The target was a DUF2218 domain-containing protein from Rhodobacterales.

Target sequence: MPIATARFATPNAGRLLDQLAKHFAHKITVEQAGDVTRFALPPGPAEGRADADGLTLKARGETPEALARGQRILEDHLLRFAFREKPAPLDWTRQPG

Starting binder sequence: MSDIEQLKELYEFLRKHASLEEAKRVIKKKYEGFKHDVEDGLLTPEEFSENKEVLIEMIEELER

Predicted complex (target, then binder):
């Protein structure tokens, strides 16, 4: 299953990940364990991992189209919450699953 | 936090810190994001309509 990964450098990773989790919890299954949050997004499973310097996002999809949808969902919502930081679009690296 | 609460915070930020052109670009991007949310099953049509009305009000206020 294809995977895409992106890193968002921010001093606010924990807060932003928590905002993502709270936003999605009323729509989909969200599971938090330690510094990792897992999202059962419609196109496929996704996760975020926060550390002191940033947030790492992963999207998975069975097809290139599903993967791209997962990437868009994660990026769009993250940048929506991080608007005060004036974020640039994320650089995604695709990996074979 | 609801989308509406987030949009209110965004409006205050844009009003204080962004040019009208920059604010319009950000608002248009928000609109496209909400459209995708409906397509992805993450936002209902009713919620989208409510969000869209707020985005329109934001533009009107910024242009005033």
């Amino acid at each position: 299953m294809p995977i895409a990964t992106a890193r968002f450098a921010t001093p606010n990773a924990g807060r932003l990940l928590d905002q993502l989790a709270k936003h999605f919890a009323h729509k989909i299954t969200v599971e938090q364990a330690g510094d990792v949050t897992r999202f059962a997004l419609p196109p496929g499973p996704a996760e975020g991992r926060a550390d002191a310097d940033g947030l790492t996002l992963k999207a998975r999809g069975e097809t290139p189209e599903a993967l791209a949808r997962g990437q868009r969902i994660l990026e769009d919502h993250l940048l929506r919450f991080a608007f005060r930081e004036k974020p640039a679009p994320l650089d995604w690296t695709r990996q074979p699953g | 936090m609801s989308d509406i609460e987030q949009l209110k915070e965004l409006y205050e930020f844009l009003r204080k810190h962004a040019s009208l052109e920059e604010a319009k670009r950000v608002i248009k991007k928000k609109y496209e994001g909400f459209k995708h949310d409906v397509e992805d099953g993450l936002l209902t049509p009713e919620e989208f309509s409510e969000n869209k009305e707020v985005l329109i009000e934001m533009i009107e206020e910024l242009e005033r």

All structures and outcomes below were predicted by computation, and none was measured experimentally.

## Mutant 1: positions 6, 10 and 42

The binder received methionine in place of Gln6, isoleucine in place of Leu10 and lysine in place of Leu42; predicted binding was greatly diminished. The mutant could not be placed reliably on the target. Leu42 had rested against target Phe24, Pro42 and Ile73, a nonpolar patch likely to disfavor lysine, though no edit was isolated. The starting design remained the incumbent, the best so far.

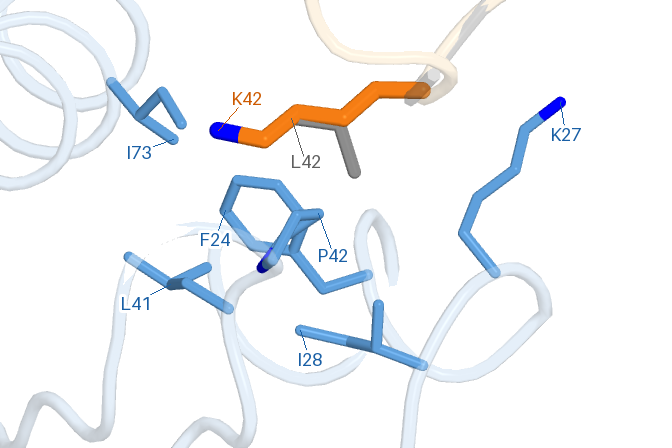
Lysine in place of Leu42, overlaid on the earlier pose near target Phe24, Pro42 and Ile73, with the old side chain gray, the new one orange and target residues blue. Dashes in these pictures mark polar contacts in a single prediction; the text counts only contacts that most of the models share.

## Mutant 2: position 6

Methionine in place of Gln6, alone, was predicted to be strongly affinity-enhancing. In helix 1, glutamine had touched target Phe81; methionine reached Arg80 too, its flexible nonpolar chain probably suiting the aromatic surface better. Binder Met1 also met target Phe81, and binder Asp3 formed a salt bridge with target Arg80. This became the incumbent, and pointed to Ile10, Lys42 or both as the previous mutant's trouble.

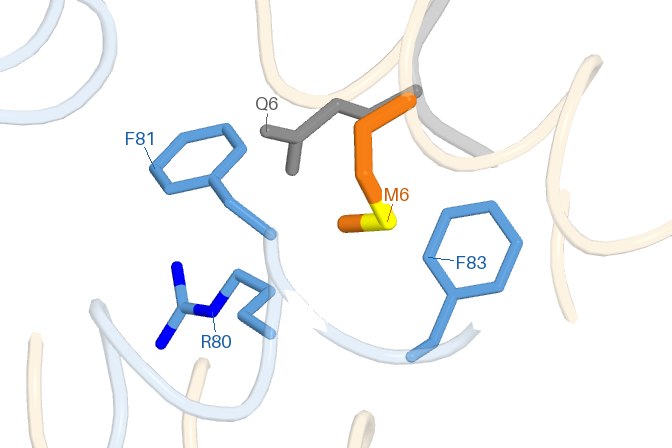
Methionine in place of Gln6, beside target Arg80, Phe81 and Phe83.

## Mutant 3: positions 9, 13 and 40

With aspartate in place of Glu9, leucine in place of Phe13 and leucine in place of Asp40, the modelled interaction lost much strength against the incumbent. No dependable complex emerged. Glu9 had paired with target Arg84, Phe13 had lain against target Phe83, Arg84 and Lys86, and Asp40 had paired with target Arg69 and Arg72. Shorter reach, a missing ring or lost charge could each have mattered.

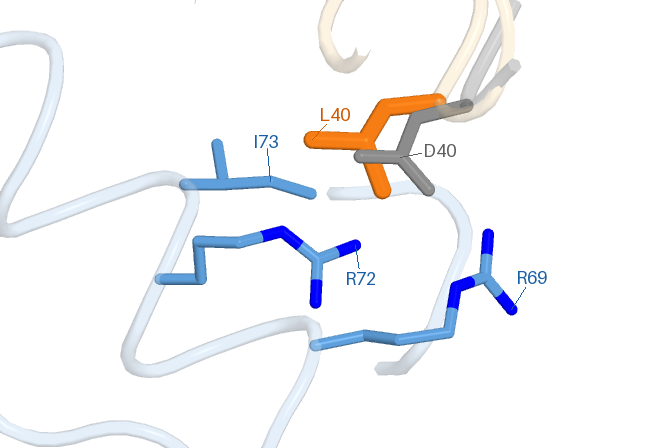
Leucine in place of Asp40, overlaid on the earlier pose near target Arg69, Arg72 and Ile73.

## Mutant 4: position 37

Tyrosine in place of Asp37 made the predicted grip far looser. From helix 2, aspartate had hydrogen-bonded to target His77 and formed a salt bridge with Arg80. The mutant's placement was uncertain, but a bulky neutral ring presumably could not stand in for that compact acid.

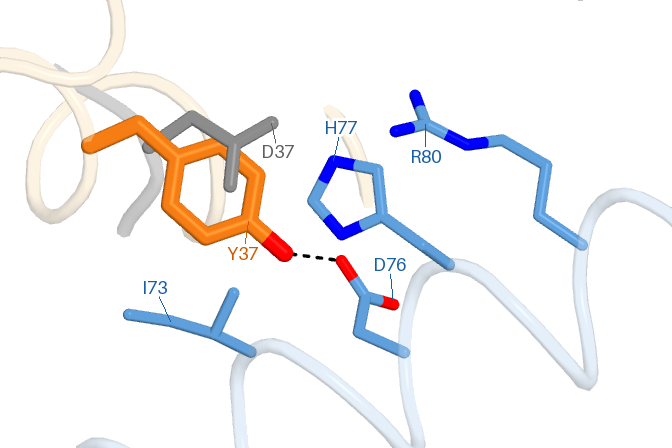
Tyrosine in place of Asp37, near target Asp76, His77 and Arg80.

## Mutant 5: position 34

This mutant carried tyrosine in place of Phe34; computed binding was diminished. Either ring, projecting from helix 2, touched target Arg80. Elsewhere, binder Met1 left target Phe81 and binder Asp3 lost its bridge to target Arg80, so the hydroxyl's cost may have been indirect.

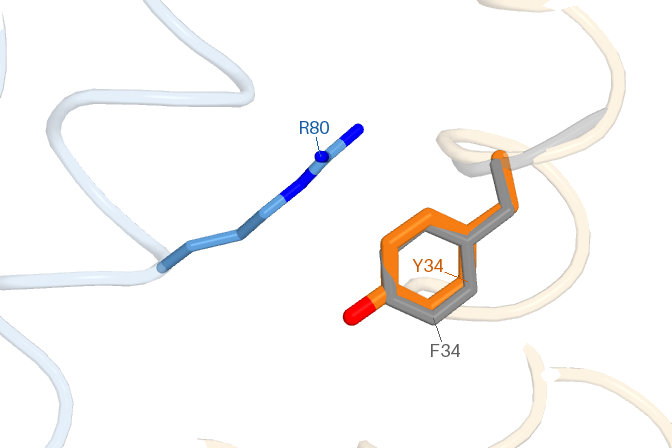
Tyrosine in place of Phe34, beside target Arg80.

## Mutant 6: position 34

Glutamine in place of Phe34 was predicted to be sharply affinity-lowering. No trustworthy binding arrangement was found. The phenyl ring had leaned on target Arg80 and may also have supported the binder's own fold, a role poorly suited to a polar amide.

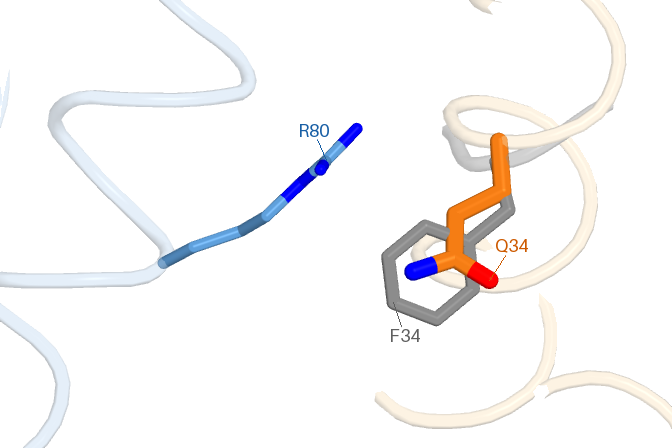
Glutamine in place of Phe34, beside target Arg80.

## Mutant 7: position 13

With tyrosine in place of Phe13, the modelled interaction gained strength over the incumbent. This helix 1 ring stayed against target Phe83 and Arg84 but left Lys86, while binder Met1 gained a backbone hydrogen bond to target His23. The new hydroxyl showed no bond to the target, so the local contacts did not explain the gain. The edit was carried forward.

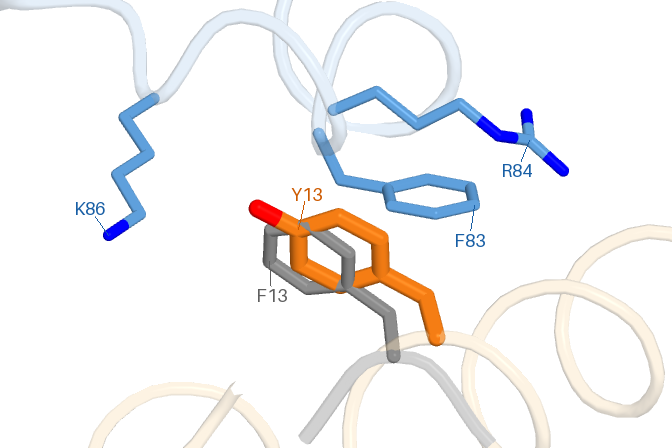
Tyrosine in place of Phe13, near target Phe83, Arg84 and Lys86.

## Mutant 8: positions 10, 36 and 37

Histidine in place of Leu10, phenylalanine in place of His36 and glutamate in place of Asp37 left the expected grip much looser. Each kept its target partners: Phe83 for position 10, Arg72 for 36, and His77 and Arg80 for 37. However, binder Met1 lost target His23 and Phe81, and binder Met6 lost target Arg80. Together the edits may have shifted how the binder sat.

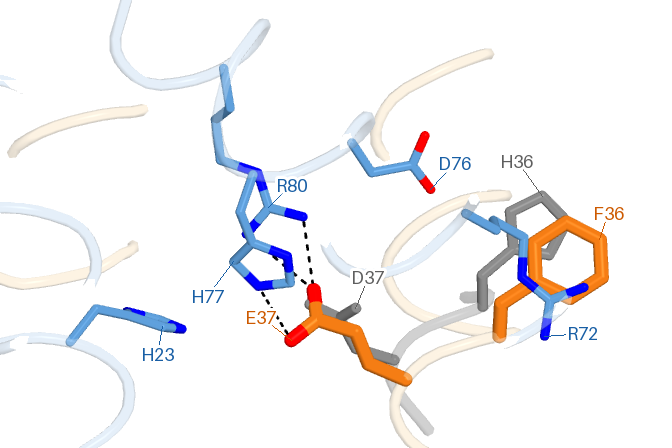
Glutamate in place of Asp37 and phenylalanine in place of His36, near target Arg72, His77 and Arg80.

## Mutant 9: position 40

The mutant had tryptophan in place of Asp40; predicted binding fell steeply. The large ring on helix 2 touched target Arg69, Arg72 and Ile73, but the salt bridges to the arginines were gone. A new hydrogen bond from binder His36 to target Arg72 did not compensate. Either bulk or lost polarity could have been responsible.

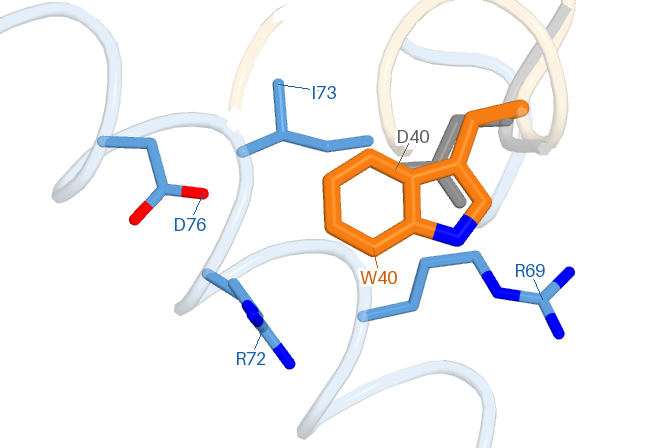
Tryptophan in place of Asp40, near target Arg69, Arg72 and Ile73.

## Mutant 10: position 34

Tryptophan in place of Phe34 was computed to be strongly affinity-lowering. Despite its size, it only grazed target Arg80, where phenylalanine had made fuller contact. Taken with tyrosine and glutamine, this suggested a position fitted to phenylalanine's shape and nonpolar character.

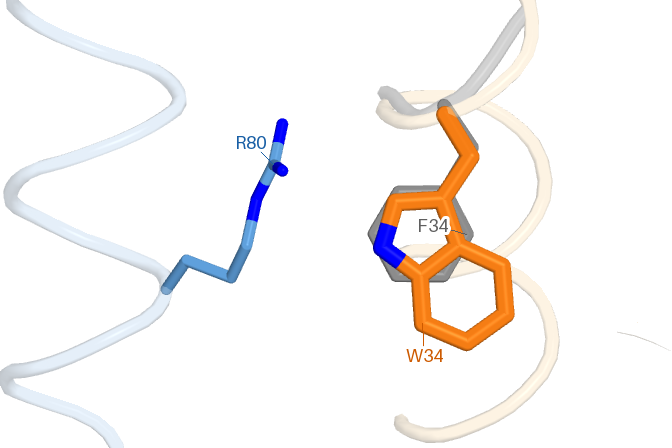
Tryptophan in place of Phe34, beside target Arg80.

## Mutant 11: positions 1, 30 and 36

With glutamine in place of Met1, arginine in place of Lys30 and arginine in place of His36, the predicted interaction grew stronger. At the binder's N-terminus, Gln1 kept methionine's contacts and added a hydrogen bond to target Gln19. On helix 2, Arg30 added a hydrogen bond to the backbone of target Arg80, and Arg36 formed a salt bridge with target Asp76 despite lying near the like-charged Arg72.

The backbone of binder Gly33 also bonded to target Arg80, although binder Asp3 lost its bridge there and binder Asp37 lost its bond to target His77. The new polar contacts plausibly outweighed these losses, but no single edit could be credited. All three entered the incumbent.

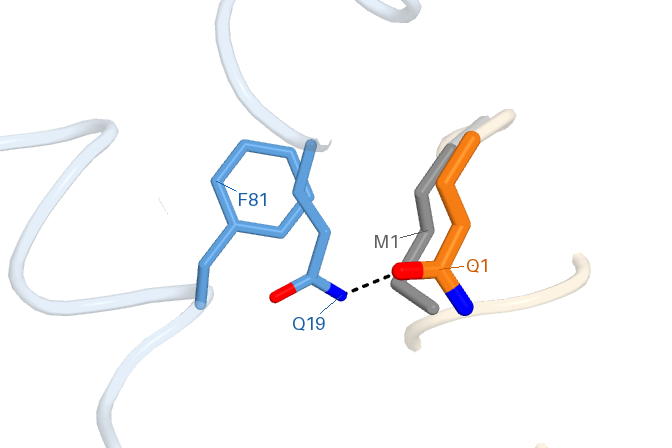
Glutamine in place of Met1, near target Gln19 and Phe81.

## Mutant 12: positions 30, 34 and 42

Tryptophan in place of Arg30, tyrosine in place of Phe34 and tyrosine in place of Leu42 loosened the modelled grip. Trp30 reached target Phe83 but gave up the hydrogen bond to Arg80. Tyr34 leaned on that arginine, which the incumbent's Phe34 only brushed. In the binder's loop, Tyr42 traded target Pro42 for packing against Lys27 and His77. Binder Gly33 lost its bond to target Arg80, and binder Asp40 its bridge to target Arg69, so extra packing apparently did not repay the lost polar contacts.

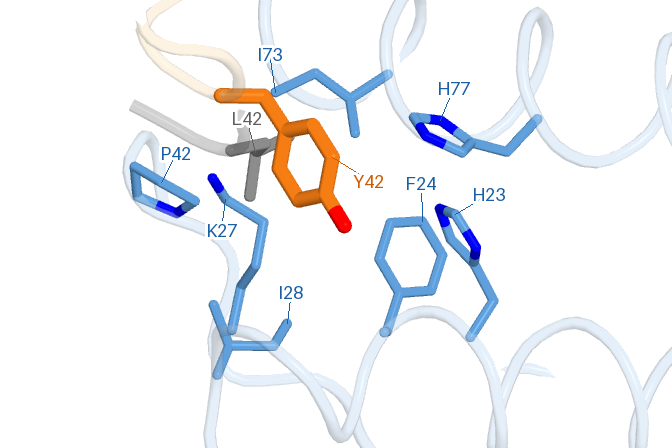
Tyrosine in place of Leu42, near target Phe24, Lys27, Pro42, Ile73 and His77.

## Mutant 13: position 33

This mutant bore glutamate in place of Gly33; predicted binding was diminished. Glycine's backbone hydrogen bond to target Arg80 gave way to a salt bridge, but the new acid sat near target Asp76, and binder Arg30 now lay near the charge of target Arg80. These repulsions may have cost more than the bridge supplied.

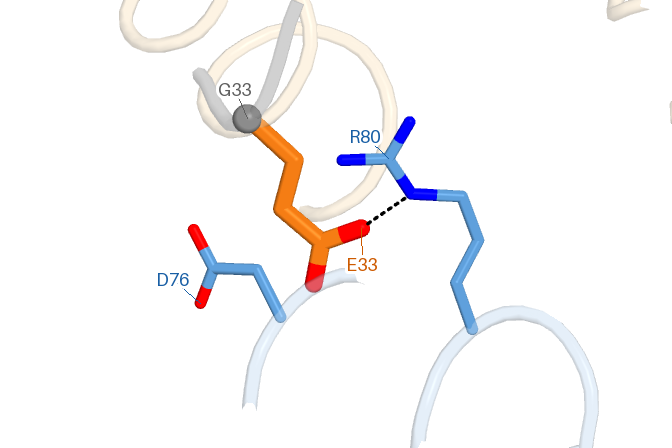
Glutamate in place of Gly33, near target Asp76 and Arg80.

## Mutant 14: position 10

Arginine in place of Leu10 was predicted to lower affinity greatly. It still touched target Phe83 from helix 1, and binder Asp3 gained a bridge to target Lys27, but binder Arg30 and Gly33 lost their hydrogen bonds to target Arg80. A long, charged chain at this nonpolar contact probably disturbed its neighbors.

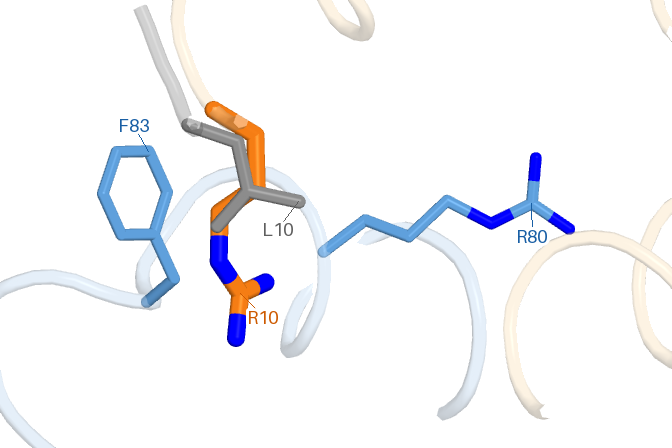
Arginine in place of Leu10, near target Arg80 and Phe83.

## Mutant 15: position 40

With asparagine in place of Asp40, the computed interaction kept about the incumbent's strength. A hydrogen bond to target Arg69 replaced the bridges to Arg69 and Arg72, and contact with Ile73 persisted. Set beside the tryptophan result, this suggested that being small and polar mattered more here than being charged. The incumbent retained Asp40.

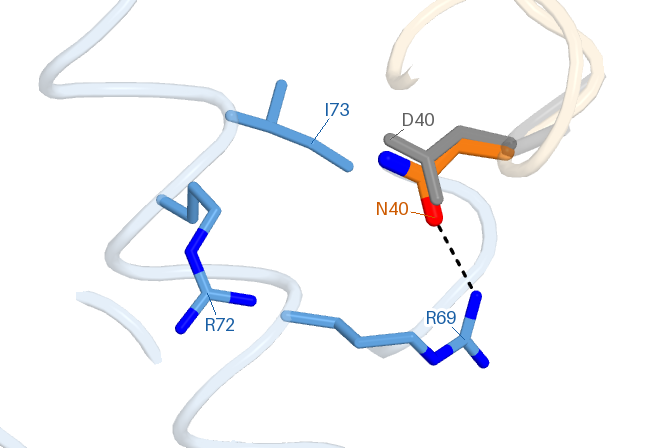
Asparagine in place of Asp40, near target Arg69, Arg72 and Ile73.

## Mutant 16: position 37

Phenylalanine in place of Asp37 made the expected grip far looser. The ring lay against target Asp76, His77 and Arg80 but could not form aspartate's salt bridge, and binder Gln1 and Gly33 lost their backbone hydrogen bonds to the target. As with tyrosine, an aromatic ring seemed ill suited to this charged surface.

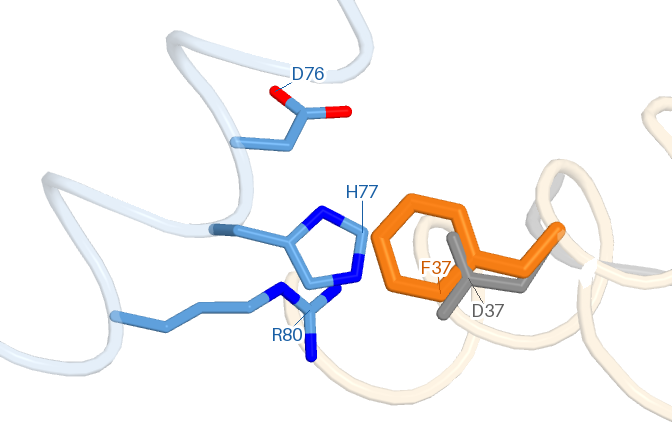
Phenylalanine in place of Asp37, near target Asp76, His77 and Arg80.

## Mutant 17: positions 10, 40 and 47

The edits were tyrosine in place of Leu10, proline in place of Asp40 and lysine in place of Glu47; modelled binding was greatly diminished. Tyr10 still met target Phe83. Pro40 touched only target Pro42, giving up the arginine bridges, and may have strained helix 2. On helix 3, Lys47 made no lasting contact where glutamate had paired with target Lys27. Binder Gln1 and Arg30 also lost hydrogen bonds, and the blame could not be divided among the edits.

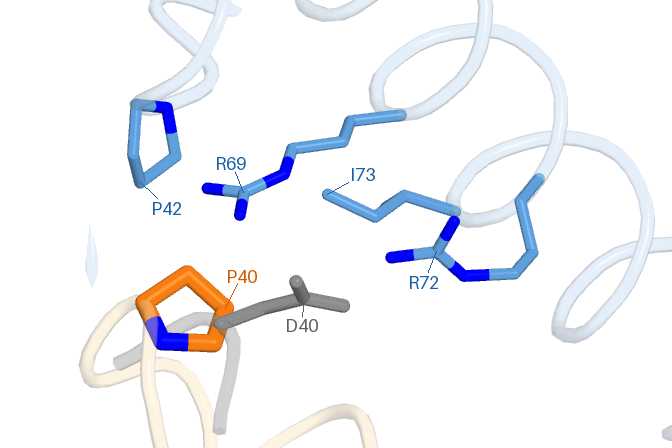
Proline in place of Asp40, near target Pro42, Arg69, Arg72 and Ile73.

## Mutant 18: positions 40, 42 and 47

Asparagine in place of Asp40, glutamate in place of Leu42 and aspartate in place of Glu47 were together predicted to be severely affinity-lowering. The binder's position could not be settled. Since Asn40 alone had been tolerated, suspicion fell on the others: Glu42 would bring charge to the target's nonpolar patch, and the shorter Asp47 might not reach target Lys27.

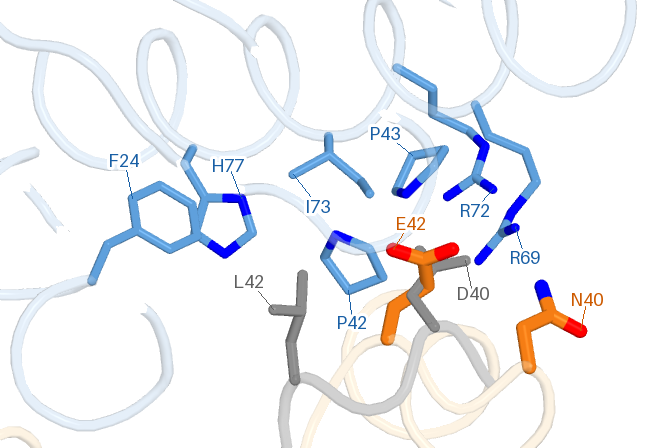
Glutamate in place of Leu42 and asparagine in place of Asp40, overlaid on the earlier pose near target Phe24, Pro42, Arg69 and Ile73.

## Mutant 19: position 6

With leucine in place of Met6, the predicted interaction roughly held its strength. Both side chains nestled against target Arg80, Phe81 and Phe83, suggesting that a medium-sized nonpolar group sufficed, with or without sulfur. The incumbent kept Met6.

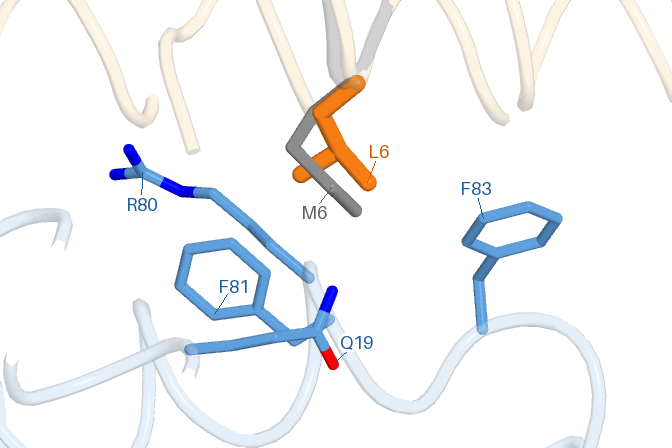
Leucine in place of Met6, near target Arg80, Phe81 and Phe83.

## What the predictions favored

The best design overall was mutant 11, which carried Gln1, Met6, Tyr13, Arg30 and Arg36. It was predicted to bind far better than the start, and its interface was modelled with confidence.

Final binder sequence: QSDIEMLKELYEYLRKHASLEEAKRVIKKRYEGFKRDVEDGLLTPEEFSENKEVLIEMIEELER

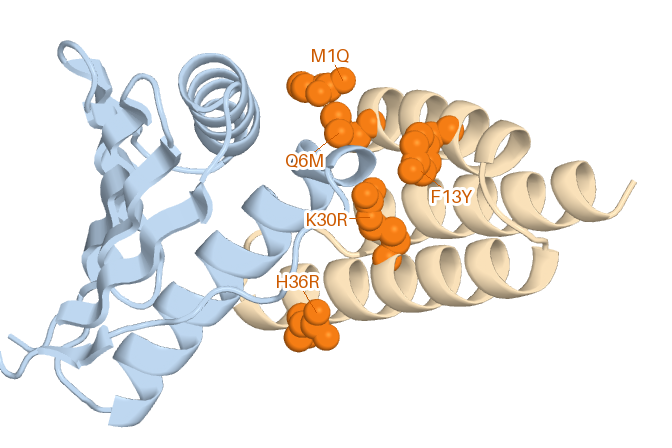
The whole final complex, with the target pale blue, the binder pale orange and side chains that differ from the start as orange spheres.

On binder helix 1, the predictions favored nonpolar cover for target Phe81 and Phe83: methionine or leucine at position 6, leucine at 10 and tyrosine at 13, with Glu9 alongside pairing with target Arg84. In the binder's loop, Leu42 covered the other nonpolar patch, formed by target Phe24, Pro42 and Ile73.

On helix 2, they favored closely matched polar groups. Target Arg80 was held by binder Arg30, Asp37 and the backbone of Gly33, while binder Arg36 paired with target Asp76. Position 40 suited aspartate or asparagine, facing target Arg69. Phenylalanine was preferred at 34 despite little final contact, perhaps for structural support. Elsewhere, binder Gln1 bonded to target Gln19 and His23, and binder Glu47 paired with target Lys27.

The predictions disfavored aromatic rings at binder position 37, tryptophan at 40, arginine at 10, glutamate at 33 and every replacement tried for Phe34. Charge at 42, proline at 40 and changes to Glu47 also looked risky, though they appeared only alongside other edits. Added bulk was repeatedly a poor trade when it displaced an existing hydrogen bond or salt bridge.